Mutating a minibinder against the arginine repressor

The target, the arginine repressor from Bacillota (possibly one domain of it): MKLRRHEAIIDLVNNQDINTQEELMENLQKQGFKVTQATVSRDIKELRIFKALGKDGKYRYSTGGRNALDKTSGFESLFASSVEEVDSAENIVVIKTMTGMAQAVCMSLDNIDFENIVGTIAGDDTIFVLCRNLKATEEMLNKFRKLI

The starting design, a 74-residue minibinder: QFEEKIEAIFEKFSDSSKYVRAIQTLYYAIESLKSSGLLENPKYRKVFELAIDVLAENFDLPEDLIEELFKEVQ

In silico complex, binder last:
Amino acid sequence: MKLRRHEAIIDLVNNQDINTQEELMENLQKQGFKVTQATVSRDIKELRIFKALGKDGKYRYSTGGRNALDKTSGFESLFASSVEEVDSAENIVVIKTMTGMAQAVCMSLDNIDFENIVGTIAGDDTIFVLCRNLKATEEMLNKFRKLI
Amino acid sequence: QFEEKIEAIFEKFSDSSKYVRAIQTLYYAIESLKSSGLLENPKYRKVFELAIDVLAENFDLPEDLIEELFKEVQ
Repeated sequence: MKLRRHEAIIDLVNNQDINTQEELMENLQKQGFKVTQATVSRDIKELRIFKALGKDGKYRYSTGGRNALDKTSGFESLFASSVEEVDSAENIVVIKTMTGMAQAVCMSLDNIDFENIVGTIAGDDTIFVLCRNLKATEEMLNKFRKLI
Repeated sequence: QFEEKIEAIFEKFSDSSKYVRAIQTLYYAIESLKSSGLLENPKYRKVFELAIDVLAENFDLPEDLIEELFKEVQ
């Protein structure tokens, strides 16, 4: 039953140090749930579970508080995992990503709707972020660099 | 190739253009990984799976699409 499975996931995330979807899936299977990785991934989304930095300095799954920063934390997680370099020229911030990831990062960035960004263009591994002015460019560059 | 997959998915889902863009983005990414031979690399698979999760949440993608995307990486 979906409800029982969701309750078990919340209990596991809150009471155990789980770091991967595979670990979560294995623990659910030990409890008698028949789940696939796709089911676990979907459950994580529906429950709004995200990776957060624990007291010991390791990332683990967390239910967190309310969803106030879900868009931002999703973007930051994807950015941190896929972006390799960030630089700027004039009022353009240039983001270099892993092969094939630029469009996804760019869509997540656009969804945040930063006031300082005029527009973006993404290819396969590169994003150009047009900023309103040089001050905005420096602010965005610093923000993005802190994420890698 | 990915154009055929995009058209098939669009026919299943009669939703707004945001679904089309998110779907195109994810299939473009997986095709790029396949053509580069990188889909077998666990690091790239994990990042792509994260991209599925983030975009599915941002644009409320349907469960059937999410399952199809995860099948593509398995």

All structures and binding outcomes described here are computational predictions, and none comes from an assay.

The site centers on two helical stretches of the target, one bearing Gly74, Ser77, Leu78 and Ser81, the other Met101, Gln103, Ala104, Met107 and Asn111. Loops add Met98, Thr99, Gly100 and Asp124. The binder's helix 3 spans both stretches, using Val47, Leu50, Ala51, Val54 and Leu55. On its helix 2, Thr25 meets target Gln103, Ala104 and Met107, while Tyr28 and Ser32 hydrogen-bond to target Asp124. Each trial mutates the working design, the best so far, and is compared with it.

Trial 1. Our model suggests that K43R/N58M enhances recognition of the target. Both mutations lie on binder helix 3. Arg43 rests against target Met98, as the lysine did. Asn58 reached only target Asn111, whereas Met58 also meets Lys71, Phe75 and Ser108. A flexible, nonpolar side chain filling that space is the likelier source of the gain, though neither mutation is tested alone. Both are carried forward.

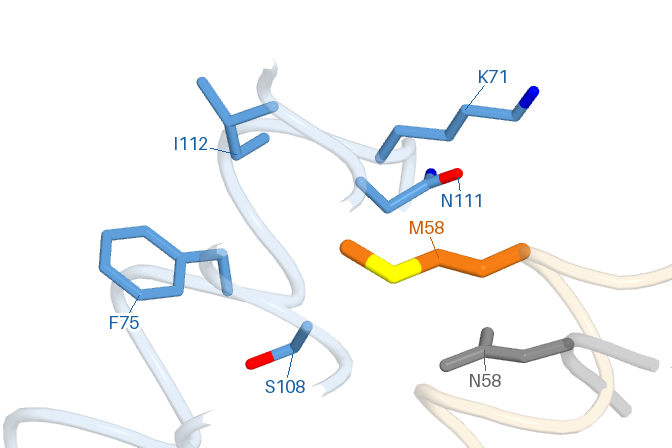
N58M beside target Lys71, Phe75, Ser108, Asn111 and Ile112, with the old side chain gray, the new one orange and target residues blue. These views use one predicted model apiece and draw its polar contacts as dashes; some don't hold up in repeat predictions, and the text doesn't count them.

Trial 2. The binder bearing L33E/L50A/E67F is predicted to engage the target far less tightly than the working design, and finds no reliable placement. Binder Leu50 covered target Ser77 and Leu78, which alanine is probably too short to do. L33E puts a charge near target Thr99 and Met101, and E67F changes a marginal helix 4 contact. The variant is dropped.

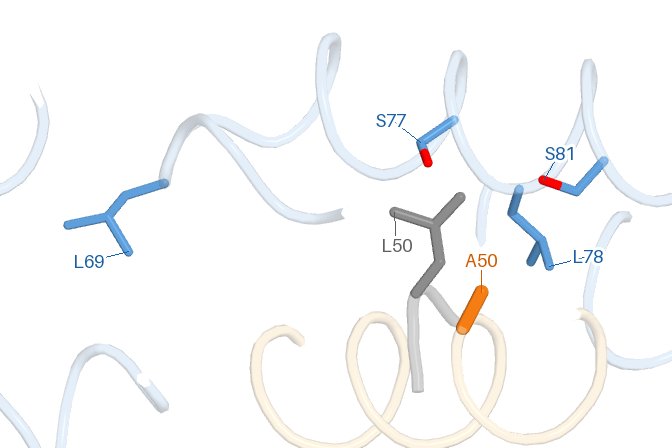
L50A with target Leu69, Ser77, Leu78 and Ser81.

Trial 3. Per the model, A29F/L55M/E63D probably impairs recognition severely, leaving the binding mode unresolved. Binder Ala29, on helix 2, lay near target Gly100 and Met101, and Leu55 sat against target Ala104 and Ser108. A bulky ring or a longer chain may fit these spots poorly. Binder Glu63 had no lasting partner. None is kept.

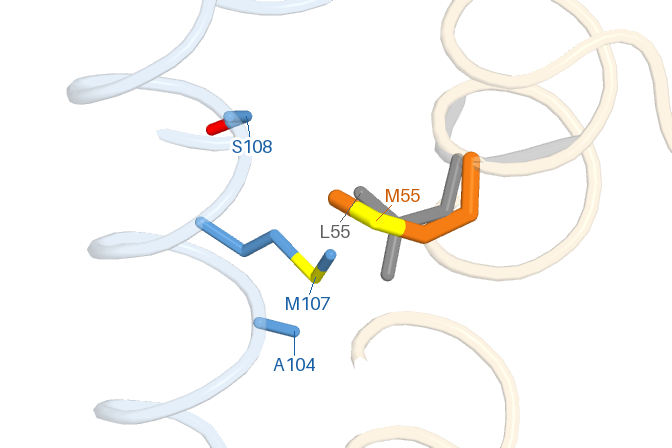
L55M laid onto the earlier pose, with target Ala104, Met107 and Ser108.

Trial 4. Against the working design, A29S/V47Q likely loses on binding. Binder Gln47 keeps the valine's neighbors, target Ser81, Ser82, Met98 and Met101, and hydrogen-bonds to both serines. Yet the binder moves, its Thr25 leaving target Ala104 and its Leu50 leaving Ser77. Ser29 only grazes the target. The new bonds may not repay burying an amide beside methionines, and the pair is discarded.

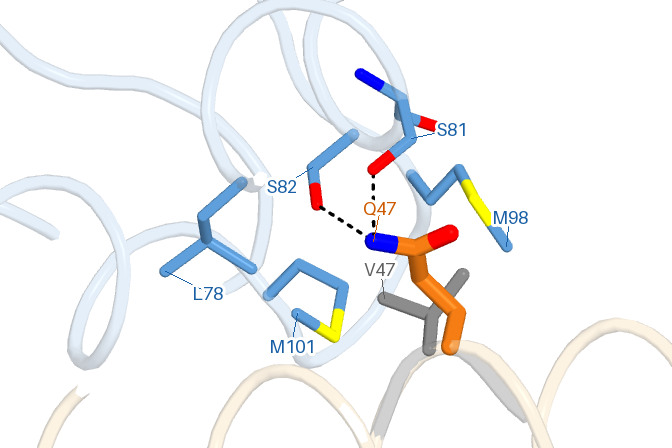
V47Q with target Leu78, Ser81, Ser82, Met98 and Met101, the old binder laid onto the new pose.

Trial 5. In the L38I/E57K/F70L variant, the modelled interaction is weakened. Ile38, in a binder loop, still meets target Thr99, while Leu70 gives up a faint contact with target Arg66. Binder Lys57 now brings a positive charge near that arginine, plausibly a poor match. The binder settles differently and its Ser32 loses the hydrogen bond to target Asp124. The working design stands.

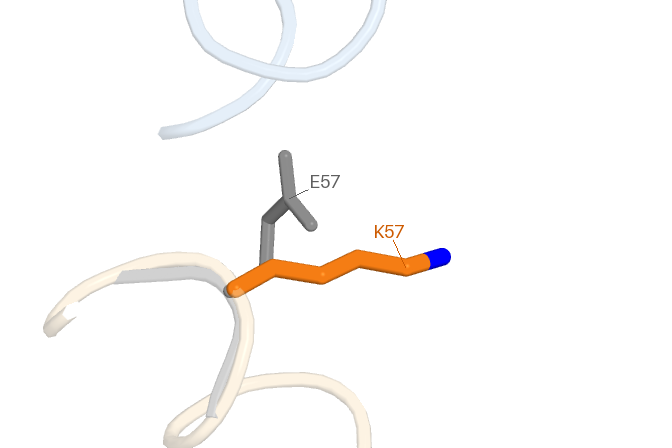
E57K, the old binder laid onto the new pose, with no target residue close enough to draw.

Trial 6. L50R/V54A/F70Q sharply weakens predicted affinity, and no dependable complex emerges. Binder Leu50 and Val54 occupy successive turns of helix 3, covering target Ser77, Leu78 and Gly74. Charging one and shortening the other presumably breaks up this nonpolar strip. Binder Phe70 was only peripheral. The set is rejected.

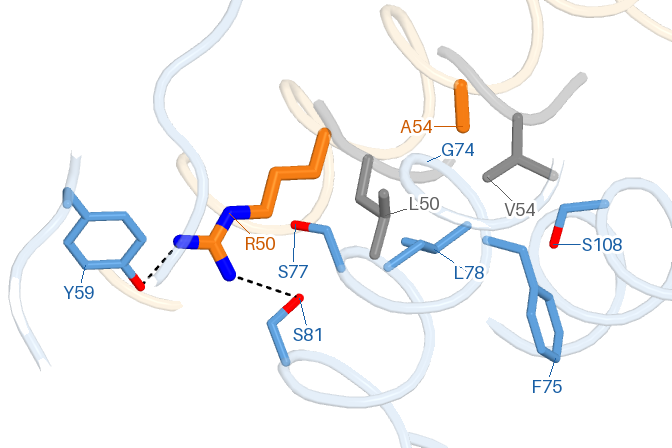
L50R/V54A with target residues including Gly74, Phe75, Ser77 and Leu78.

Trial 7. Our model suggests that R43K/D53P/L55Y greatly hinders recognition, with no clear docking arrangement. Proline removes binder Asp53's salt bridge to target Arg66 and is likely to distort helix 3. Tyrosine may also be too large for Leu55's place against target Ala104 and Ser108. R43K merely restores the starting residue beside target Met98. Nothing is carried forward.

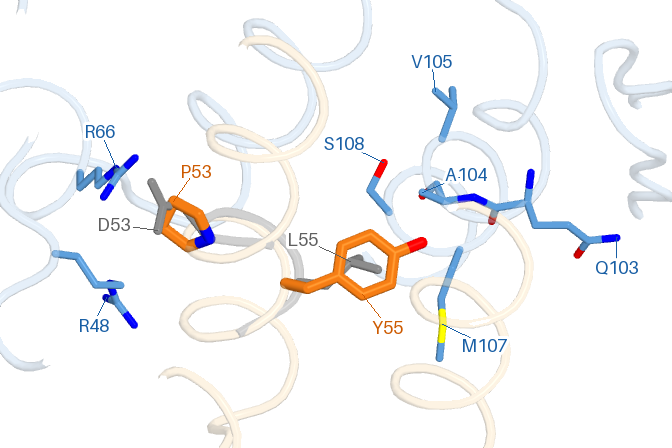
L55Y/D53P laid onto the earlier pose, with target residues including Arg66, Ala104, Met107 and Ser108.

Trial 8. The binder bearing A51K/I66K/E67R/F70Y is expected to engage the target far less tightly, and cannot be placed with confidence. Binder Ala51 sat against target Leu78, so lysine would push a long, charged chain into a nonpolar spot. That is the main suspect, since the other mutations alter helix 4 residues with little or no target contact. All are dropped.

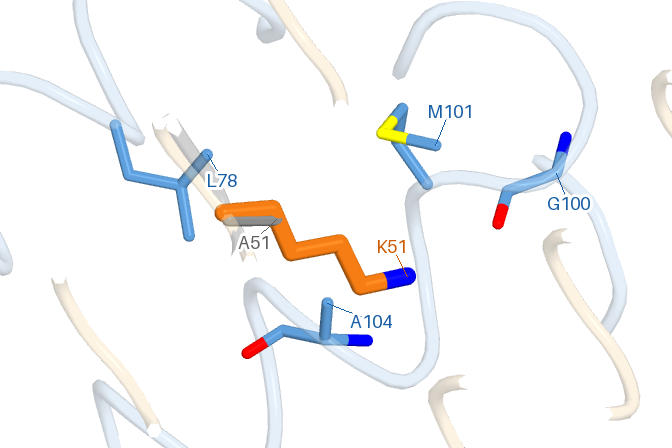
A51K laid onto the earlier pose, with target Leu78, Gly100, Met101 and Ala104.

Trial 9. Per the model, L38A/L50R/I66T probably impairs recognition. Here binder Arg50 is accommodated in an altered pose, touching target Ser77 and hydrogen-bonding to Ser81, but it abandons Leu78. Binder Ala38 no longer reaches target Thr99, and position 66 stays out of contact. Lost nonpolar packing seems to outweigh the added hydrogen bond, and the working design remains.

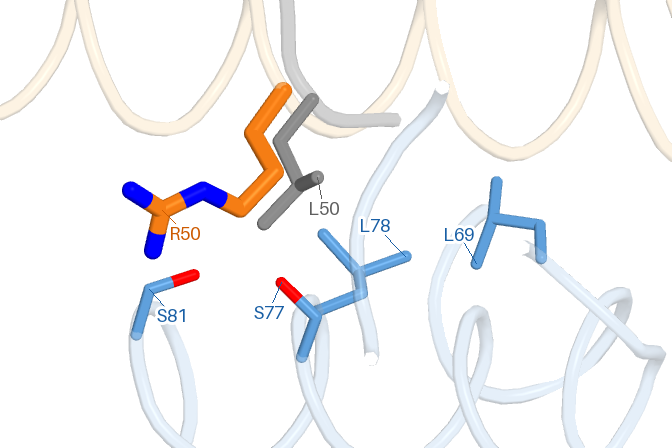
L50R with target Leu69, Ser77, Leu78 and Ser81.

Trial 10. Against the working design, A29Y/L38F/E57F/I66V likely loses on binding. Binder Tyr29 hydrogen-bonds to the backbone of target Gly100, Phe38 keeps target Thr99, and Phe57 reaches target Phe50, Asp70 and Lys71. Val66 touches nothing on the target. The rings appear to displace helix 2, however: binder Thr25 loses target Gln103 and Ala104, and Ser32 loses Asp124. The variant is set aside.

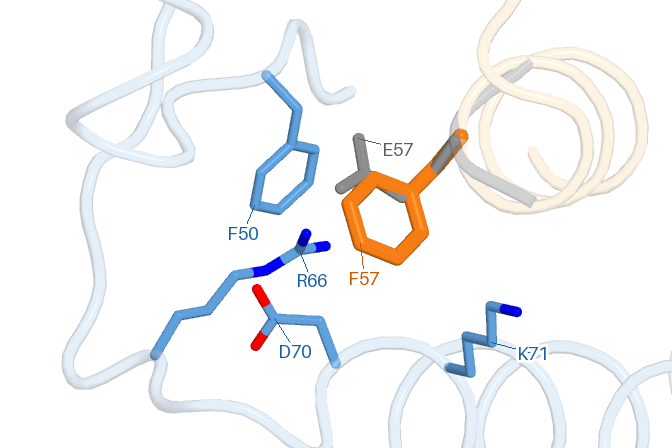
E57F with target Phe50, Arg66, Asp70 and Lys71, the old binder laid onto the new pose.

Trial 11. In the S32T/E57L/L61M variant, the modelled interaction is greatly strengthened. Binder Glu57 hardly reached the target, whereas Leu57 lies against its loop residues Leu69 and Asp70. Binder Thr32 trades the serine's bond to target Asp124 for contact with Gly100, and Met61 has no steady partner. Nearby, binder Met58 adds target Ile112 and Glu63 pairs with target Arg66. Leucine plausibly extends the nonpolar face of helix 3, though its share is not isolated. All three join the working design.

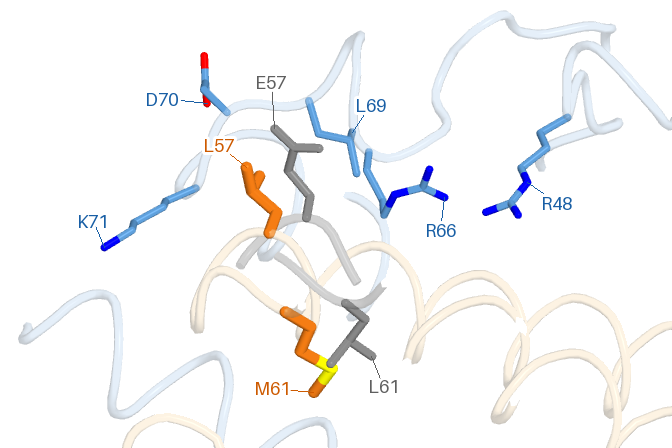
E57L/L61M with target Arg48, Arg66, Leu69, Asp70 and Lys71.

Trial 12. V47F/L57M/M58Q weakens predicted affinity. Binder Gln58 hydrogen-bonds to target Lys71, Ser108 and Asn111 but gives up Phe75 and Ile112, suggesting that this pocket prefers a nonpolar occupant. Met57 keeps the leucine's partners and adds target Arg66 and Lys71. Binder Phe47 leaves target Ser81 and Met98 for Leu78, Ala104 and Val105, and the binder repositions, loosening contacts on helix 2. None is kept.

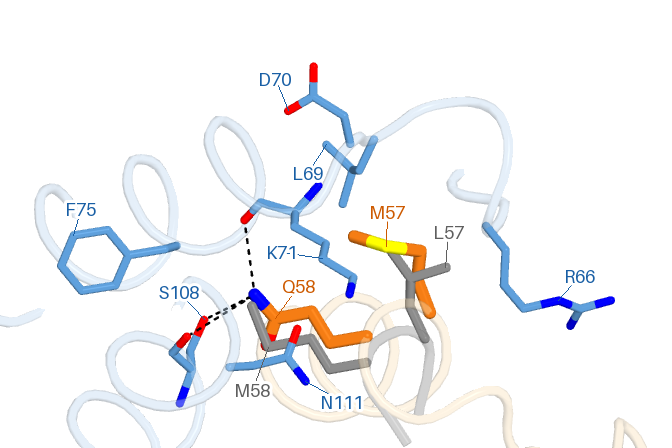
M58Q/L57M with target residues including Leu69, Lys71, Phe75, Ser108 and Asn111.

Trial 13. Our model suggests that A22G/K46R/L55V hinders recognition. Binder Leu55 nestled against target Ala104, Met107 and Ser108; the shorter valine only skims the first two, and binder Met58 slips from target Phe75 and Ile112. Underfilling is a reasonable explanation, although Gly22 may also destabilize helix 2. Binder position 46 stays uninvolved. The working design is unchanged.

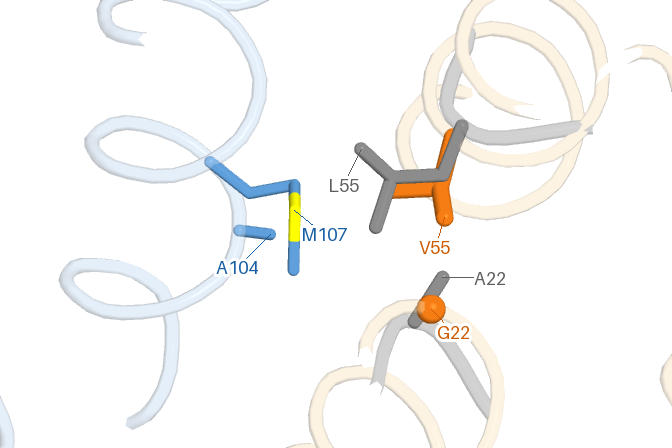
L55V/A22G with target Ala104 and Met107, the old binder laid onto the new pose.

Trial 14. The binder bearing R21K/A29F is predicted to engage the target less tightly. Position 21 brushes target Met107 either way. Binder Phe29 presses against target Gly100 and Met101, but Thr32, Leu38 and Val47 lose target Gly100, Thr99 and Ser82, respectively. The ring probably props its neighbors away from the surface. The pair is dropped.

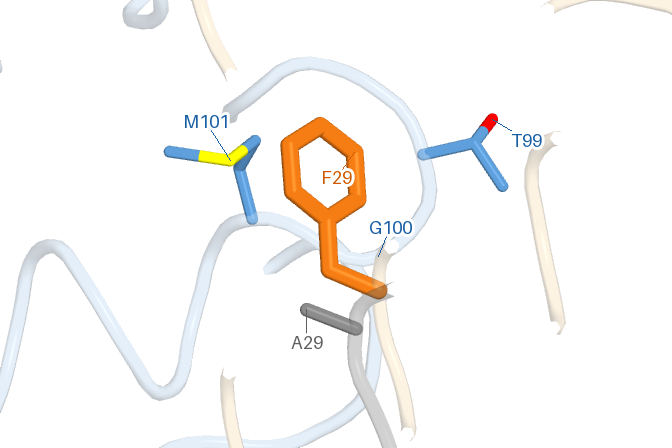
A29F with target Thr99, Gly100 and Met101.

Trial 15. Per the model, A29S/S36K/D64E/K71E probably enhances recognition. Binder Ser29 hydrogen-bonds to the backbone of target Gly100 with little added bulk. Lys36 reaches target Thr99 and forms a salt bridge with Asp124, where serine made no contact, and binder Arg43 gains a bridge to target Glu84. The helix 4 mutations stay clear of the target. A29S also appeared in the losing trial 4, without this hydrogen bond, so its value may depend on context. All four are carried forward.

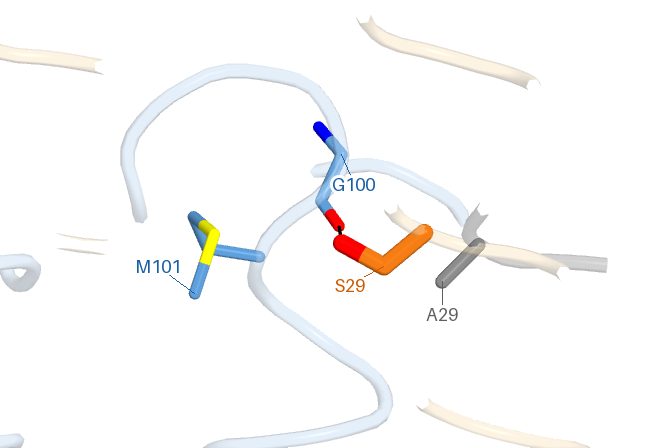
A29S with target Gly100 and Met101.

Trial 16. Against the working design, Y28L/L38M/F70M likely loses on binding. Binder Tyr28 lay against target Gln103, a contact leucine fails to make. Met38 retains target Thr99 and Met70 finds target Arg48, but binder Thr25 loses target Ala104 and the Arg43 bridge to Glu84 opens. The missing ring may leave helix 2 less well seated. The set is rejected.

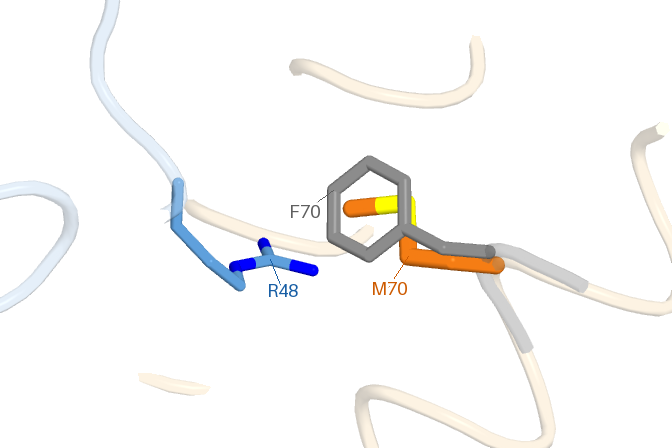
F70M with target Arg48, the old binder laid onto the new pose.

Trial 17. In the S29A/A51T/D53F variant, the modelled interaction is weakened. Binder Ala29 cannot hydrogen-bond to target Gly100, and Phe53 exchanges the salt bridge with target Arg66 for contacts with Phe50, Ala52 and Leu69. Binder Thr51 keeps target Leu78 and adds Met101, which Val47 loses, hinting at crowding. The lost polar links may also count, and the variant is dropped.

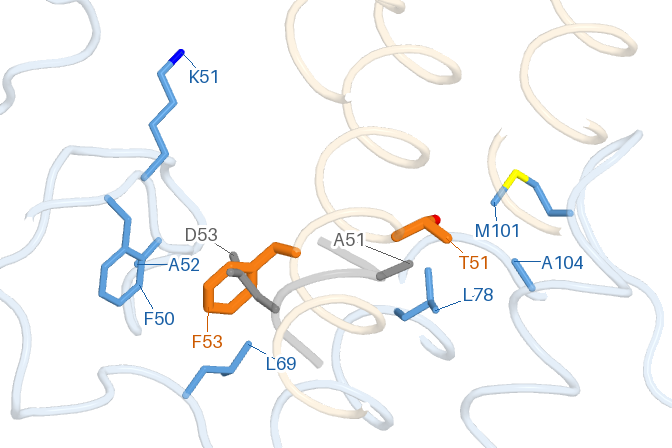
D53F/A51T with target residues including Phe50, Ala52, Leu69, Leu78 and Met101.

The best design is that of trial 15, carrying A29S/S32T/S36K/K43R/E57L/N58M/L61M/D64E/K71E. It is predicted to bind far better than the start, with a confidently modelled interface.

Its sequence: QFEEKIEAIFEKFSDSSKYVRAIQTLYYSIETLKSKGLLENPRYRKVFELAIDVLALMFDMPEELIEELFEEVQ

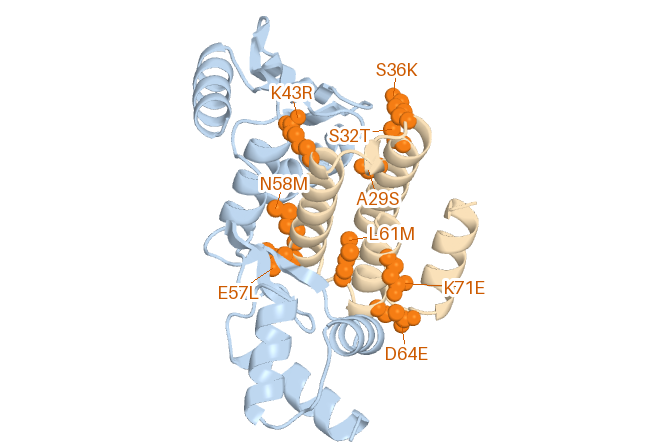
The final complex, with the target pale blue, the binder pale orange and side chains that differ from the start as orange spheres.

What does this target want? Since mutations always came in groups, each preference is an inference. The predictions favor a closely fitted nonpolar face on binder helix 3: Val47 at target Met98 and Met101, Leu50 and a small Ala51 at Leu78, Val54 over Gly74, and Leu55 at Ala104 and Met107. They favor extending that face with Leu57 against target Leu69 and Met58 against Phe75 and Ile112.

On binder helix 2, they favor Thr25 and Tyr28 against target Gln103 and a small residue at 29, with serine able to bond to the Gly100 backbone. Leucine suits binder loop position 38, beside target Thr99. Complementary charges belong around the rim: binder Lys36, Arg43 and Asp53 face target Asp124, Glu84 and Arg66, respectively.

The predictions disfavor aromatic rings at binder position 29, proline within helix 3, resizing Leu55, and polar or charged residues at 47, 50, 51 or 58, even where these add hydrogen bonds. A new contact appears worthwhile mainly when the rest of the interface stays seated.